The starting design was an antibody Fv directed at the toxin YoeB from Streptomyces coelicolor.

Target sequence: MRITFTSHGWEDYVHWAESDRKVTKRINRLIADIARDPFKGVGKPEPLKGDLSGYWSRRIDDTHRLVYKPTDDQLVIVQARYHY

Starting design: VH: QVQLVESGGGVVRPGRSLRLSCAASGFTFREYDMNWVRQAPGKGLEWVAYINSFGSNTYYRDSVKGRFTISRDDSKNTLYLQMNSLRTEDTAVYYCARSLMSLFYGIFDYGAMDVWGLGTTVTVSS VL: DIVMTQSPLSLSVTPGEPASISCRSSQSLLEDDGYNELDWYLQKPGHSPQLLIYLASNRFSGVPDRFSGSGSGTEYTLKISRVEAEDVGVYYCMQDFDDPLTFGQGTKLEIK

Backbone model:
Amino acid sequence: MRITFTSHGWEDYVHWAESDRKVTKRINRLIADIARDPFKGVGKPEPLKGDLSGYWSRRIDDTHRLVYKPTDDQLVIVQARYHY
Amino acid sequence: QVQLVESGGGVVRPGRSLRLSCAASGFTFREYDMNWVRQAPGKGLEWVAYINSFGSNTYYRDSVKGRFTISRDDSKNTLYLQMNSLRTEDTAVYYCARSLMSLFYGIFDYGAMDVWGLGTTVTVSS
Amino acid sequence: DIVMTQSPLSLSVTPGEPASISCRSSQSLLEDDGYNELDWYLQKPGHSPQLLIYLASNRFSGVPDRFSGSGSGTEYTLKISRVEAEDVGVYYCMQDFDDPLTFGQGTKLEIK
Repeated sequence: MRITFTSHGWEDYVHWAESDRKVTKRINRLIADIARDPFKGVGKPEPLKGDLSGYWSRRIDDTHRLVYKPTDDQLVIVQARYHY
Repeated sequence: QVQLVESGGGVVRPGRSLRLSCAASGFTFREYDMNWVRQAPGKGLEWVAYINSFGSNTYYRDSVKGRFTISRDDSKNTLYLQMNSLRTEDTAVYYCARSLMSLFYGIFDYGAMDVWGLGTTVTVSS
Repeated sequence: DIVMTQSPLSLSVTPGEPASISCRSSQSLLEDDGYNELDWYLQKPGHSPQLLIYLASNRFSGVPDRFSGSGSGTEYTLKISRVEAEDVGVYYCMQDFDDPLTFGQGTKLEIK
């Protein structure tokens, strides 16, 4: 399975990679768990609704969410900072 | 094949400076987070400093903050520890250590240190 | 800082017999992703440390299967099912749950 970042998702990821190793570690483990099962697992996976239909979220911490879209051949990371 | 070799240790008086180097070989150095760990004579292990693979994020134990600076030069595959205002309690063998994790081989991010150097001895005495 | 306490501090074992080393942390090392942030190292006499177990129970590459790790939360155990002469040295647990990284005080294993 390919892991793809949108420009916004990559900007968020680099922010954490440059500033906070604990949050980076959390995000990397969330991505690994999503790759194993996009719909069940760590971080209270939730399907998003409305304009975000087809997207899912997992909890990084109280403030931040990892937002992603699983497809047949890739996992698209669209956000890794703040709430959606 | 994978190897870390420290150098730059020596005997110095309190208040002086030393710079330790750690030469890396057998792996893609820029992909890994790196650490310094020390061991005082007859004592246990003590973590000193950490630097991420980008070189942008550093952490230090409280007793060395403001005195020690960890840095890396990815073009030379070398990790550094600049030690200023040395004290007798800094006397130890200093190891460089590679964090167990590469995003290129899997999405596991651990703080474990899987490769250690041979160590270089720093003695701070009057 | 998270305090790591090892027990026993010294251990003499007859070759071929089991050994058990415990490590207690001053707070839980269990992340909400299910990982226990506890690693085990061996420092053989005259050598640098080597990784044995990471994330409480995962054997590092090349480590013999007579070594095993277990535990969760605040209590962790390293077991050696049959001690060999090459196992002598000082064993350290280390936590990576919170900064600064901290080691236990070490357990010296000797052959009786």

Nothing here was measured: all structures and binding effects are computational predictions. Binder residues carry H: (heavy chain) or L: (light chain), target residues have no prefix, and numbering is sequential along each chain.

The starting model set acidic light-chain loops against a basic helix of the target. L:D96 formed salt bridges with R21 and K25, L:D99 with R21, L:D98 with K22, L:E37 with K25 and R29, and L:D33 with R29. L:D32 paired with R26 and the strand residue R59, while L:Y35 lay against R29. In CDR-H2, H:Y50 and H:Y59 rested on R21, and their neighbours covered A17 to S19. Each round modified the template, meaning the best design so far.

## Round 1: H:D109V

H:D109, in CDR-H3, only grazed K25 and R29. Replacing it with valine was slightly favored by the calculation, and the variant became the template.

The valine made little contact with R29. Elsewhere, H:Y59 gained a hydrogen bond to the R21 backbone, while L:D32 lost its bridge to R26. These contacts do not clearly explain the gain.

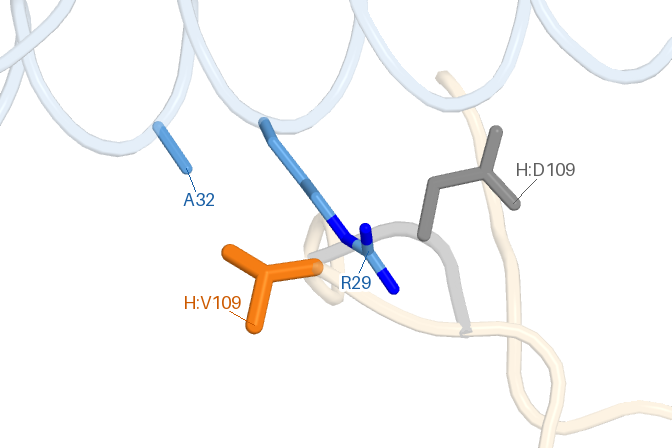
H:D109V near R29 and A32, with the old binder laid onto the new pose (old side chain gray, new one orange, target residues blue). Dashes in these pictures mark polar contacts in a single prediction; the text goes by what most predictions agree on, which may be fewer bonds.

## Round 2: H:Y50Q/L:D33W/L:L55E/L:D99K

H:Y50 had rested on R21, and L:D99 had paired with it. L:D33 bridged to R29 and touched V42, while L:L55 skimmed R29. Predicted affinity was lower, and the template was kept.

H:Q50 hydrogen-bonded to R21, L:W33 spread over R26, R29, L30 and V42, and L:E55 bridged to R29. However, L:K99 put a positive charge beside R21, and that repulsion may have helped outweigh the new contacts.

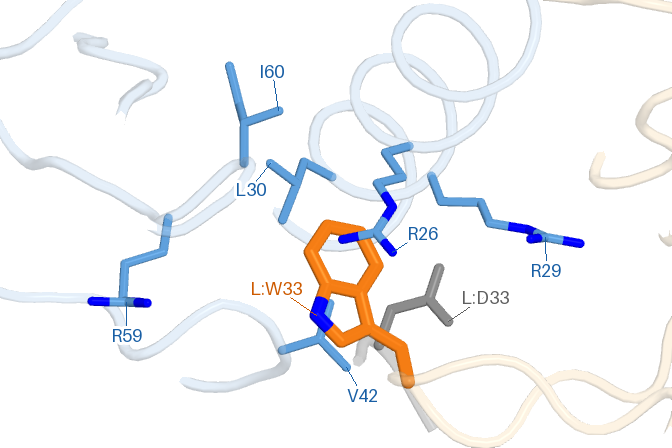
L:D33W with R26, R29, L30, V42, R59 and I60.

## Round 3: H:D33E/L:L101F

H:D33, in CDR-H1, had no lasting target contact, and L:L101, in CDR-L3, scarcely reached R21. The modelled interface improved, and both substitutions were carried forward.

The longer H:E33 formed a salt bridge with R21, while L:F101 and H:M101 packed against the same arginine. L:D99 lost its own bridge there. Pairing the charge of R21 while enclosing its side chain probably helped, though neither substitution was tested alone.

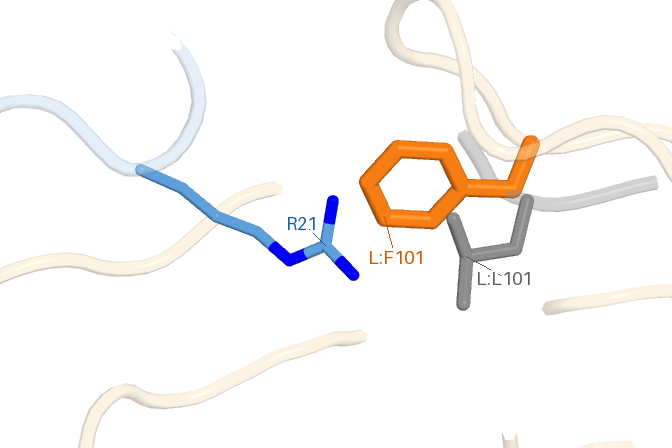
L:L101F beside R21.

## Round 4: H:Y50T/H:Y59E/L:D33Q/L:E37W

Both tyrosines had lain against R21. In CDR-L1, L:D33 paired with R29, and L:E37 with K25 and R29. The result was a large predicted loss, so the template stood.

The pose shifted. H:T50 hardly reached R21, although H:E59 still touched it. L:Q33 made a backbone hydrogen bond with R36, and L:W37 leaned on R29. Removing acidic partners of K25 and R29 was a likely cost, perhaps compounded by thinner packing around R21.

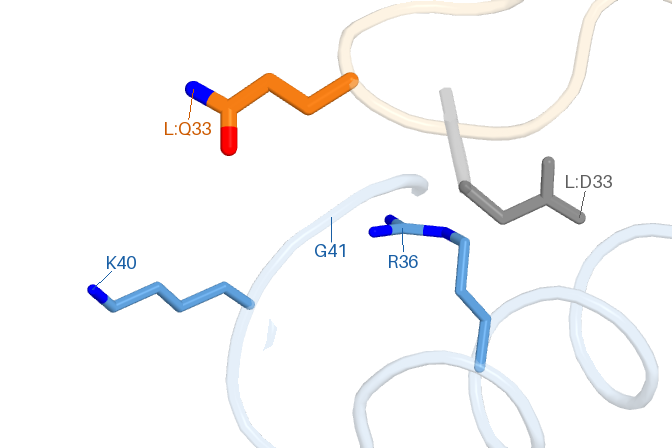
L:D33Q with R36, K40 and G41, the old binder overlaid on the new pose.

## Round 5: H:F54S/H:M101K/H:V109D/L:E37D

H:F54 had covered A17 and E18. H:M101 touched R21 and K25 and made a backbone hydrogen bond with N28. H:V109 had no steady partner, and L:E37 bridged K25 and R29. The calculation strongly disfavored this set, and it was dropped.

In a shifted pose, L:D37 kept both bridges and H:D109 touched N28, but H:S54 and H:K101 were disengaged and H:E33 lost R21. Lost hydrophobic packing and a lysine introduced near a basic surface are plausible causes.

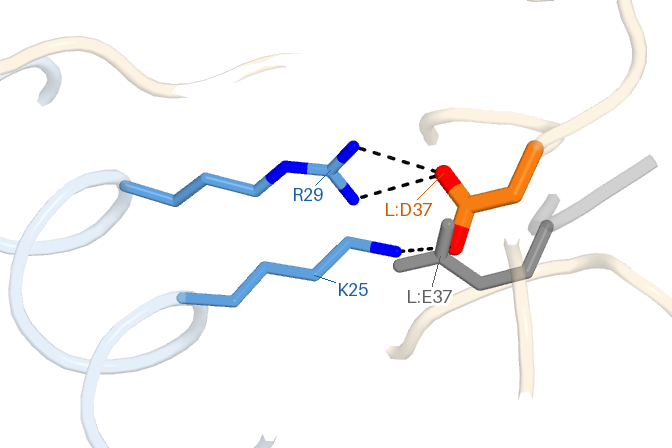
L:E37D with K25 and R29.

## Round 6: H:I107L/H:F108Y

Neither CDR-H3 residue had touched the target consistently. The variant was expected to be a weaker binder and was not adopted.

H:L107 settled against N28, I31 and A32, and H:Y108 made a backbone hydrogen bond with N28. Meanwhile, H:E33 lost its bridge to R21, and H:F54 and H:S56 lost interactions with E18. These losses may have exceeded what the loop gained.

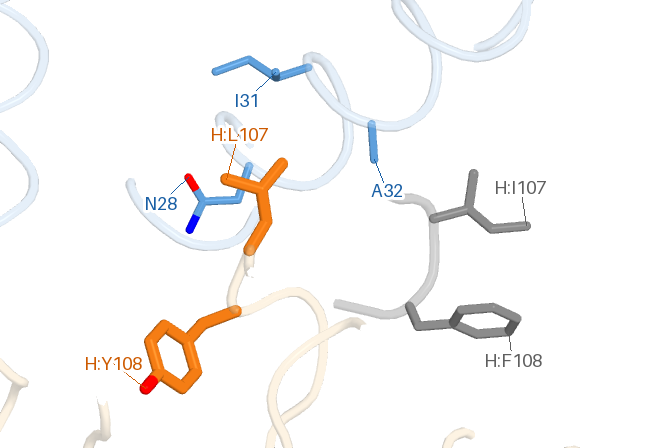
H:I107L/H:F108Y with N28, I31 and A32, the old binder overlaid on the new pose.

## Round 7: L:Y35F/L:D96E

L:Y35 had lain against R29, while L:D96 bridged R21 and K25 and made a backbone hydrogen bond with K25. The modelled interface deteriorated sharply, leaving the template unchanged.

L:F35 preserved the packing. L:E96 kept the backbone bond but paired with R29 instead, and the H:E33 bridge also disappeared. Leaving R21 without either acidic partner probably mattered, although an effect of the missing tyrosine hydroxyl cannot be excluded.

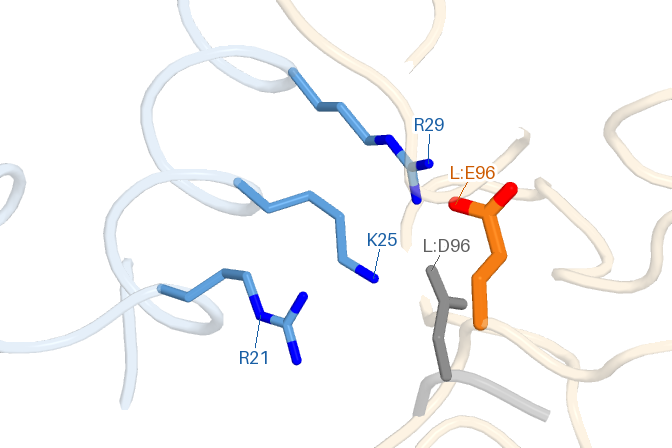
L:D96E with R21, K25 and R29.

## Round 8: H:F54A/H:N57L/H:I107L/L:D99V

H:F54 had covered A17 and E18, and H:N57 touched S19. H:I107 and L:D99 had no stable contacts. A slight predicted gain made this variant the template.

H:A54 and L:V99 had no steady partners, but H:L57 stretched along E18, S19, D20 and R21. H:L107 met N28 through packing and a backbone hydrogen bond. The leucines may have compensated for the lost ring. Unlike in round 6, H:I107L here coexisted with the H:E33 bridge.

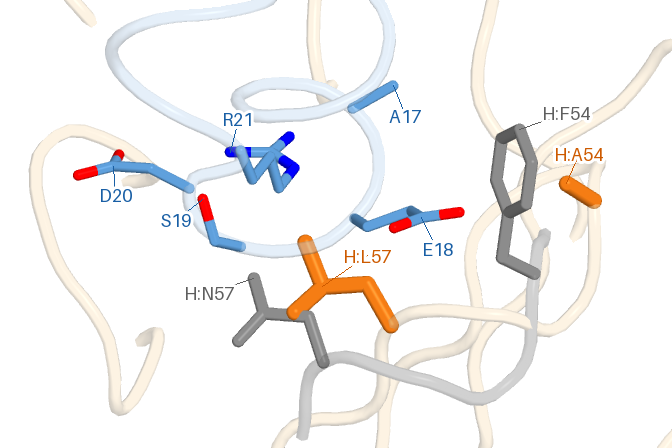
H:F54A/H:N57L with A17 through R21.

## Round 9: H:F104Y/L:D32Y/L:D33Q/L:E37D

H:F104 had sat on I31, A32 and A35. L:D32 paired with R59, L:D33 with R26 and R29, and L:E37 with K25 and R29. Predicted affinity was about the same, and the template stayed.

H:Y104 disengaged. L:Y32 hydrogen-bonded to R59 and D62, L:Q33 contacted R26, L30 and V42, and L:D37 kept both bridges. L:E31 picked up R26 and R29, suggesting that neighbouring CDR-L1 acids can cover for each other.

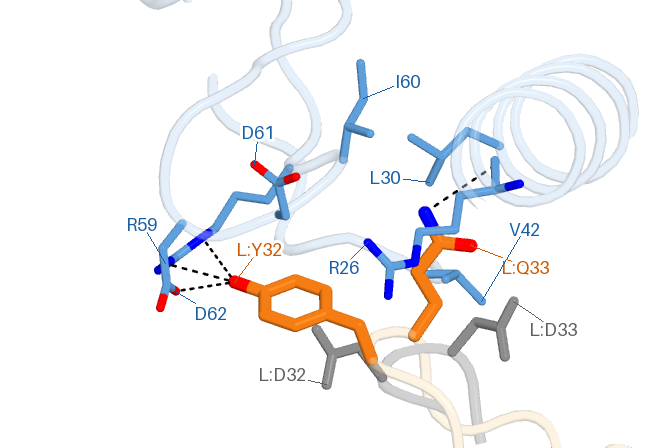
L:D32Y/L:D33Q with R26, L30, V42 and R59 through D62.

## Round 10: H:Y50Q/H:F108W/L:E31T/L:Y35Q

H:Y50 had rested on R21, H:F108 and L:Y35 on R29, and L:E31 had paired with K22. Predicted affinity was far lower, and the set was discarded.

The variant could not be placed reliably, so its contacts offer no explanation. Losing aromatic packing against both arginines is one possibility.

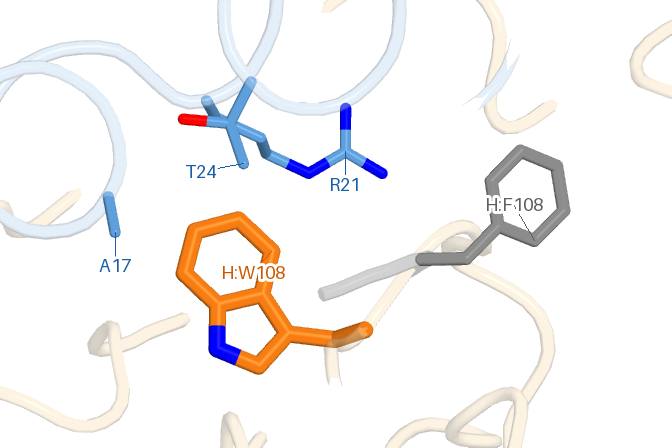
H:F108W with A17, R21 and T24, the old binder overlaid on the new pose.

## Round 11: L:E37G

L:E37 had formed salt bridges with K25 and R29. This single substitution produced a large predicted loss, and the glutamate was retained.

Glycine made no lasting contact, and L:Y35 also came away from R29. Since aspartate was tolerated in round 9, the carboxylate is probably what matters here, though glycine may also have loosened the loop.

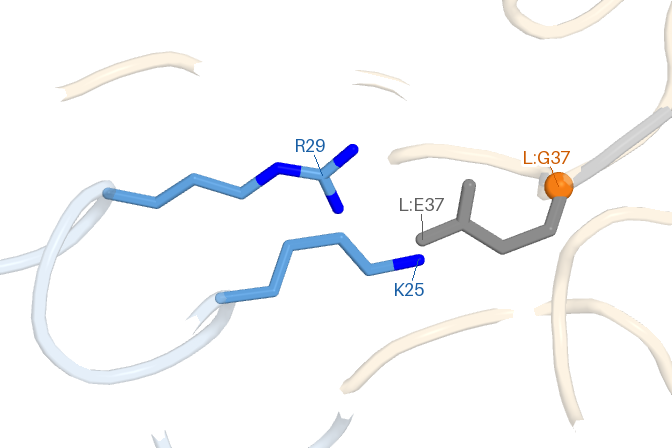
L:E37G with K25 and R29.

## Round 12: L:D32E/L:L55Q

L:D32 had paired with R59, and L:L55, in CDR-L2, brushed R29. The calculation showed no clear preference, so the template was kept.

L:E32 bridged to both R26 and R59, while L:Q55 remained peripheral. L:D96 lost its bridges to R21 and K25, possibly cancelling the benefit. In contrast to round 7, R21 still had H:E33.

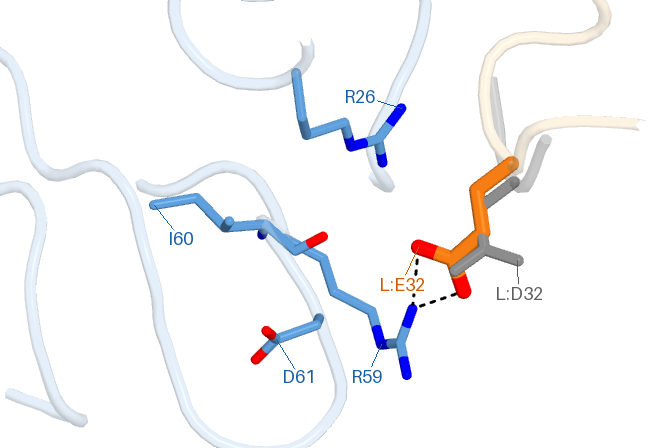
L:D32E with R26, R59, I60 and D61.

## Round 13: H:S56K/H:F108Y/L:E31W/L:Y35W

H:S56 had skimmed A17 and E18, H:F108 and L:Y35 lay against R29, and L:E31 paired with K22. The modelled interface was about as good as before, and nothing was carried forward.

H:K56 bridged to E18, H:Y108 hydrogen-bonded to R29, and L:W31 lay across K22, K25, R26 and R29. These additions were perhaps offset by the lost bridges to K22 and R59 and by L:W35 hardly reaching R29.

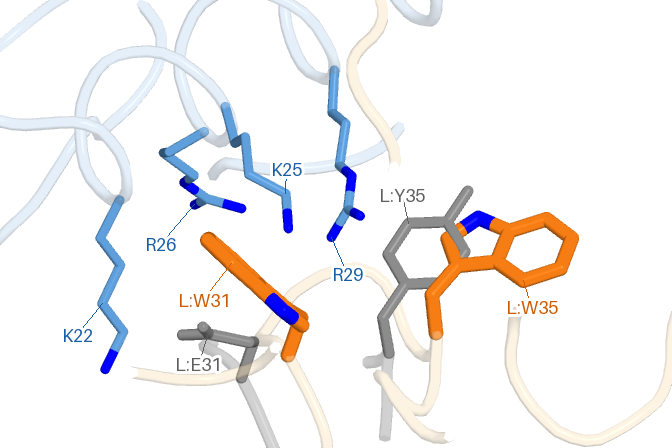
L:E31W/L:Y35W with K22, K25, R26 and R29.

## Round 14: H:E33W/L:Y35S/L:F97Q/L:F101D

H:E33 and L:F101 had held R21, L:Y35 touched R29, and L:F97 met K22 through packing and a backbone hydrogen bond. The variant was expected to be a much weaker binder and was set aside.

No dependable pose emerged. Dismantling the R21 site while removing light-chain aromatic rings is a plausible but unconfirmed cause.

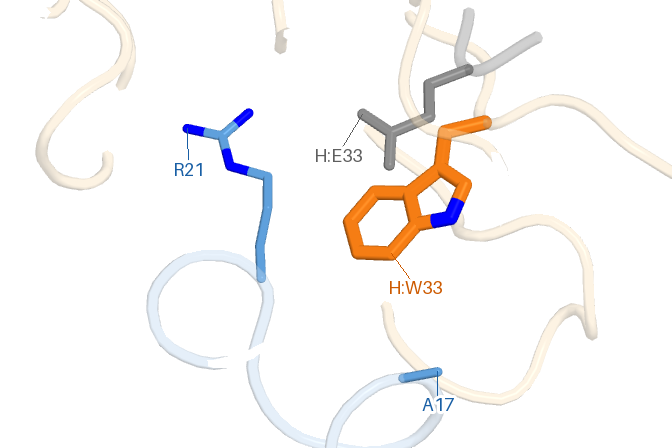
H:E33W with A17 and R21.

## The resulting design

The best design came from round 8 and carried H:D33E/H:F54A/H:N57L/H:I107L/H:D109V/L:D99V/L:L101F. The calculation strongly favored it over the start, with moderate confidence in its interface.

Final design: VH: QVQLVESGGGVVRPGRSLRLSCAASGFTFREYEMNWVRQAPGKGLEWVAYINSAGSLTYYRDSVKGRFTISRDDSKNTLYLQMNSLRTEDTAVYYCARSLMSLFYGLFVYGAMDVWGLGTTVTVSS VL: DIVMTQSPLSLSVTPGEPASISCRSSQSLLEDDGYNELDWYLQKPGHSPQLLIYLASNRFSGVPDRFSGSGSGTEYTLKISRVEAEDVGVYYCMQDFDVPFTFGQGTKLEIK

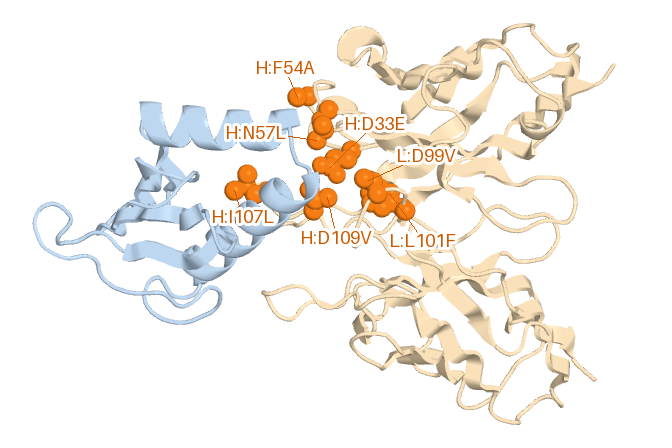
The final complex, with the target pale blue, the binder pale orange and side chains that differ from the start as orange spheres.

## What this target wants

The predictions favor carboxylates, supported by aromatic packing, against R21, K25 and R29. The clearest case is the acid at L:E37, where aspartate also kept the bridges. Around R21, they favor H:E33 and L:D96 together with the rings of H:Y50, H:Y59 and L:F101, although that evidence comes from combined substitutions. L:Y35 and H:F108 supply rings against R29, and leucines at H:57 and H:107 appear to suit the flanking surface. Positions L:31 to L:33 were more adaptable when other contacts compensated.

The predictions argue against removing the L:E37 charge, placing lysine near R21, or stripping away several interface rings at once. Extra contacts elsewhere brought no predicted gain in variants that lost the bridge between H:E33 and R21.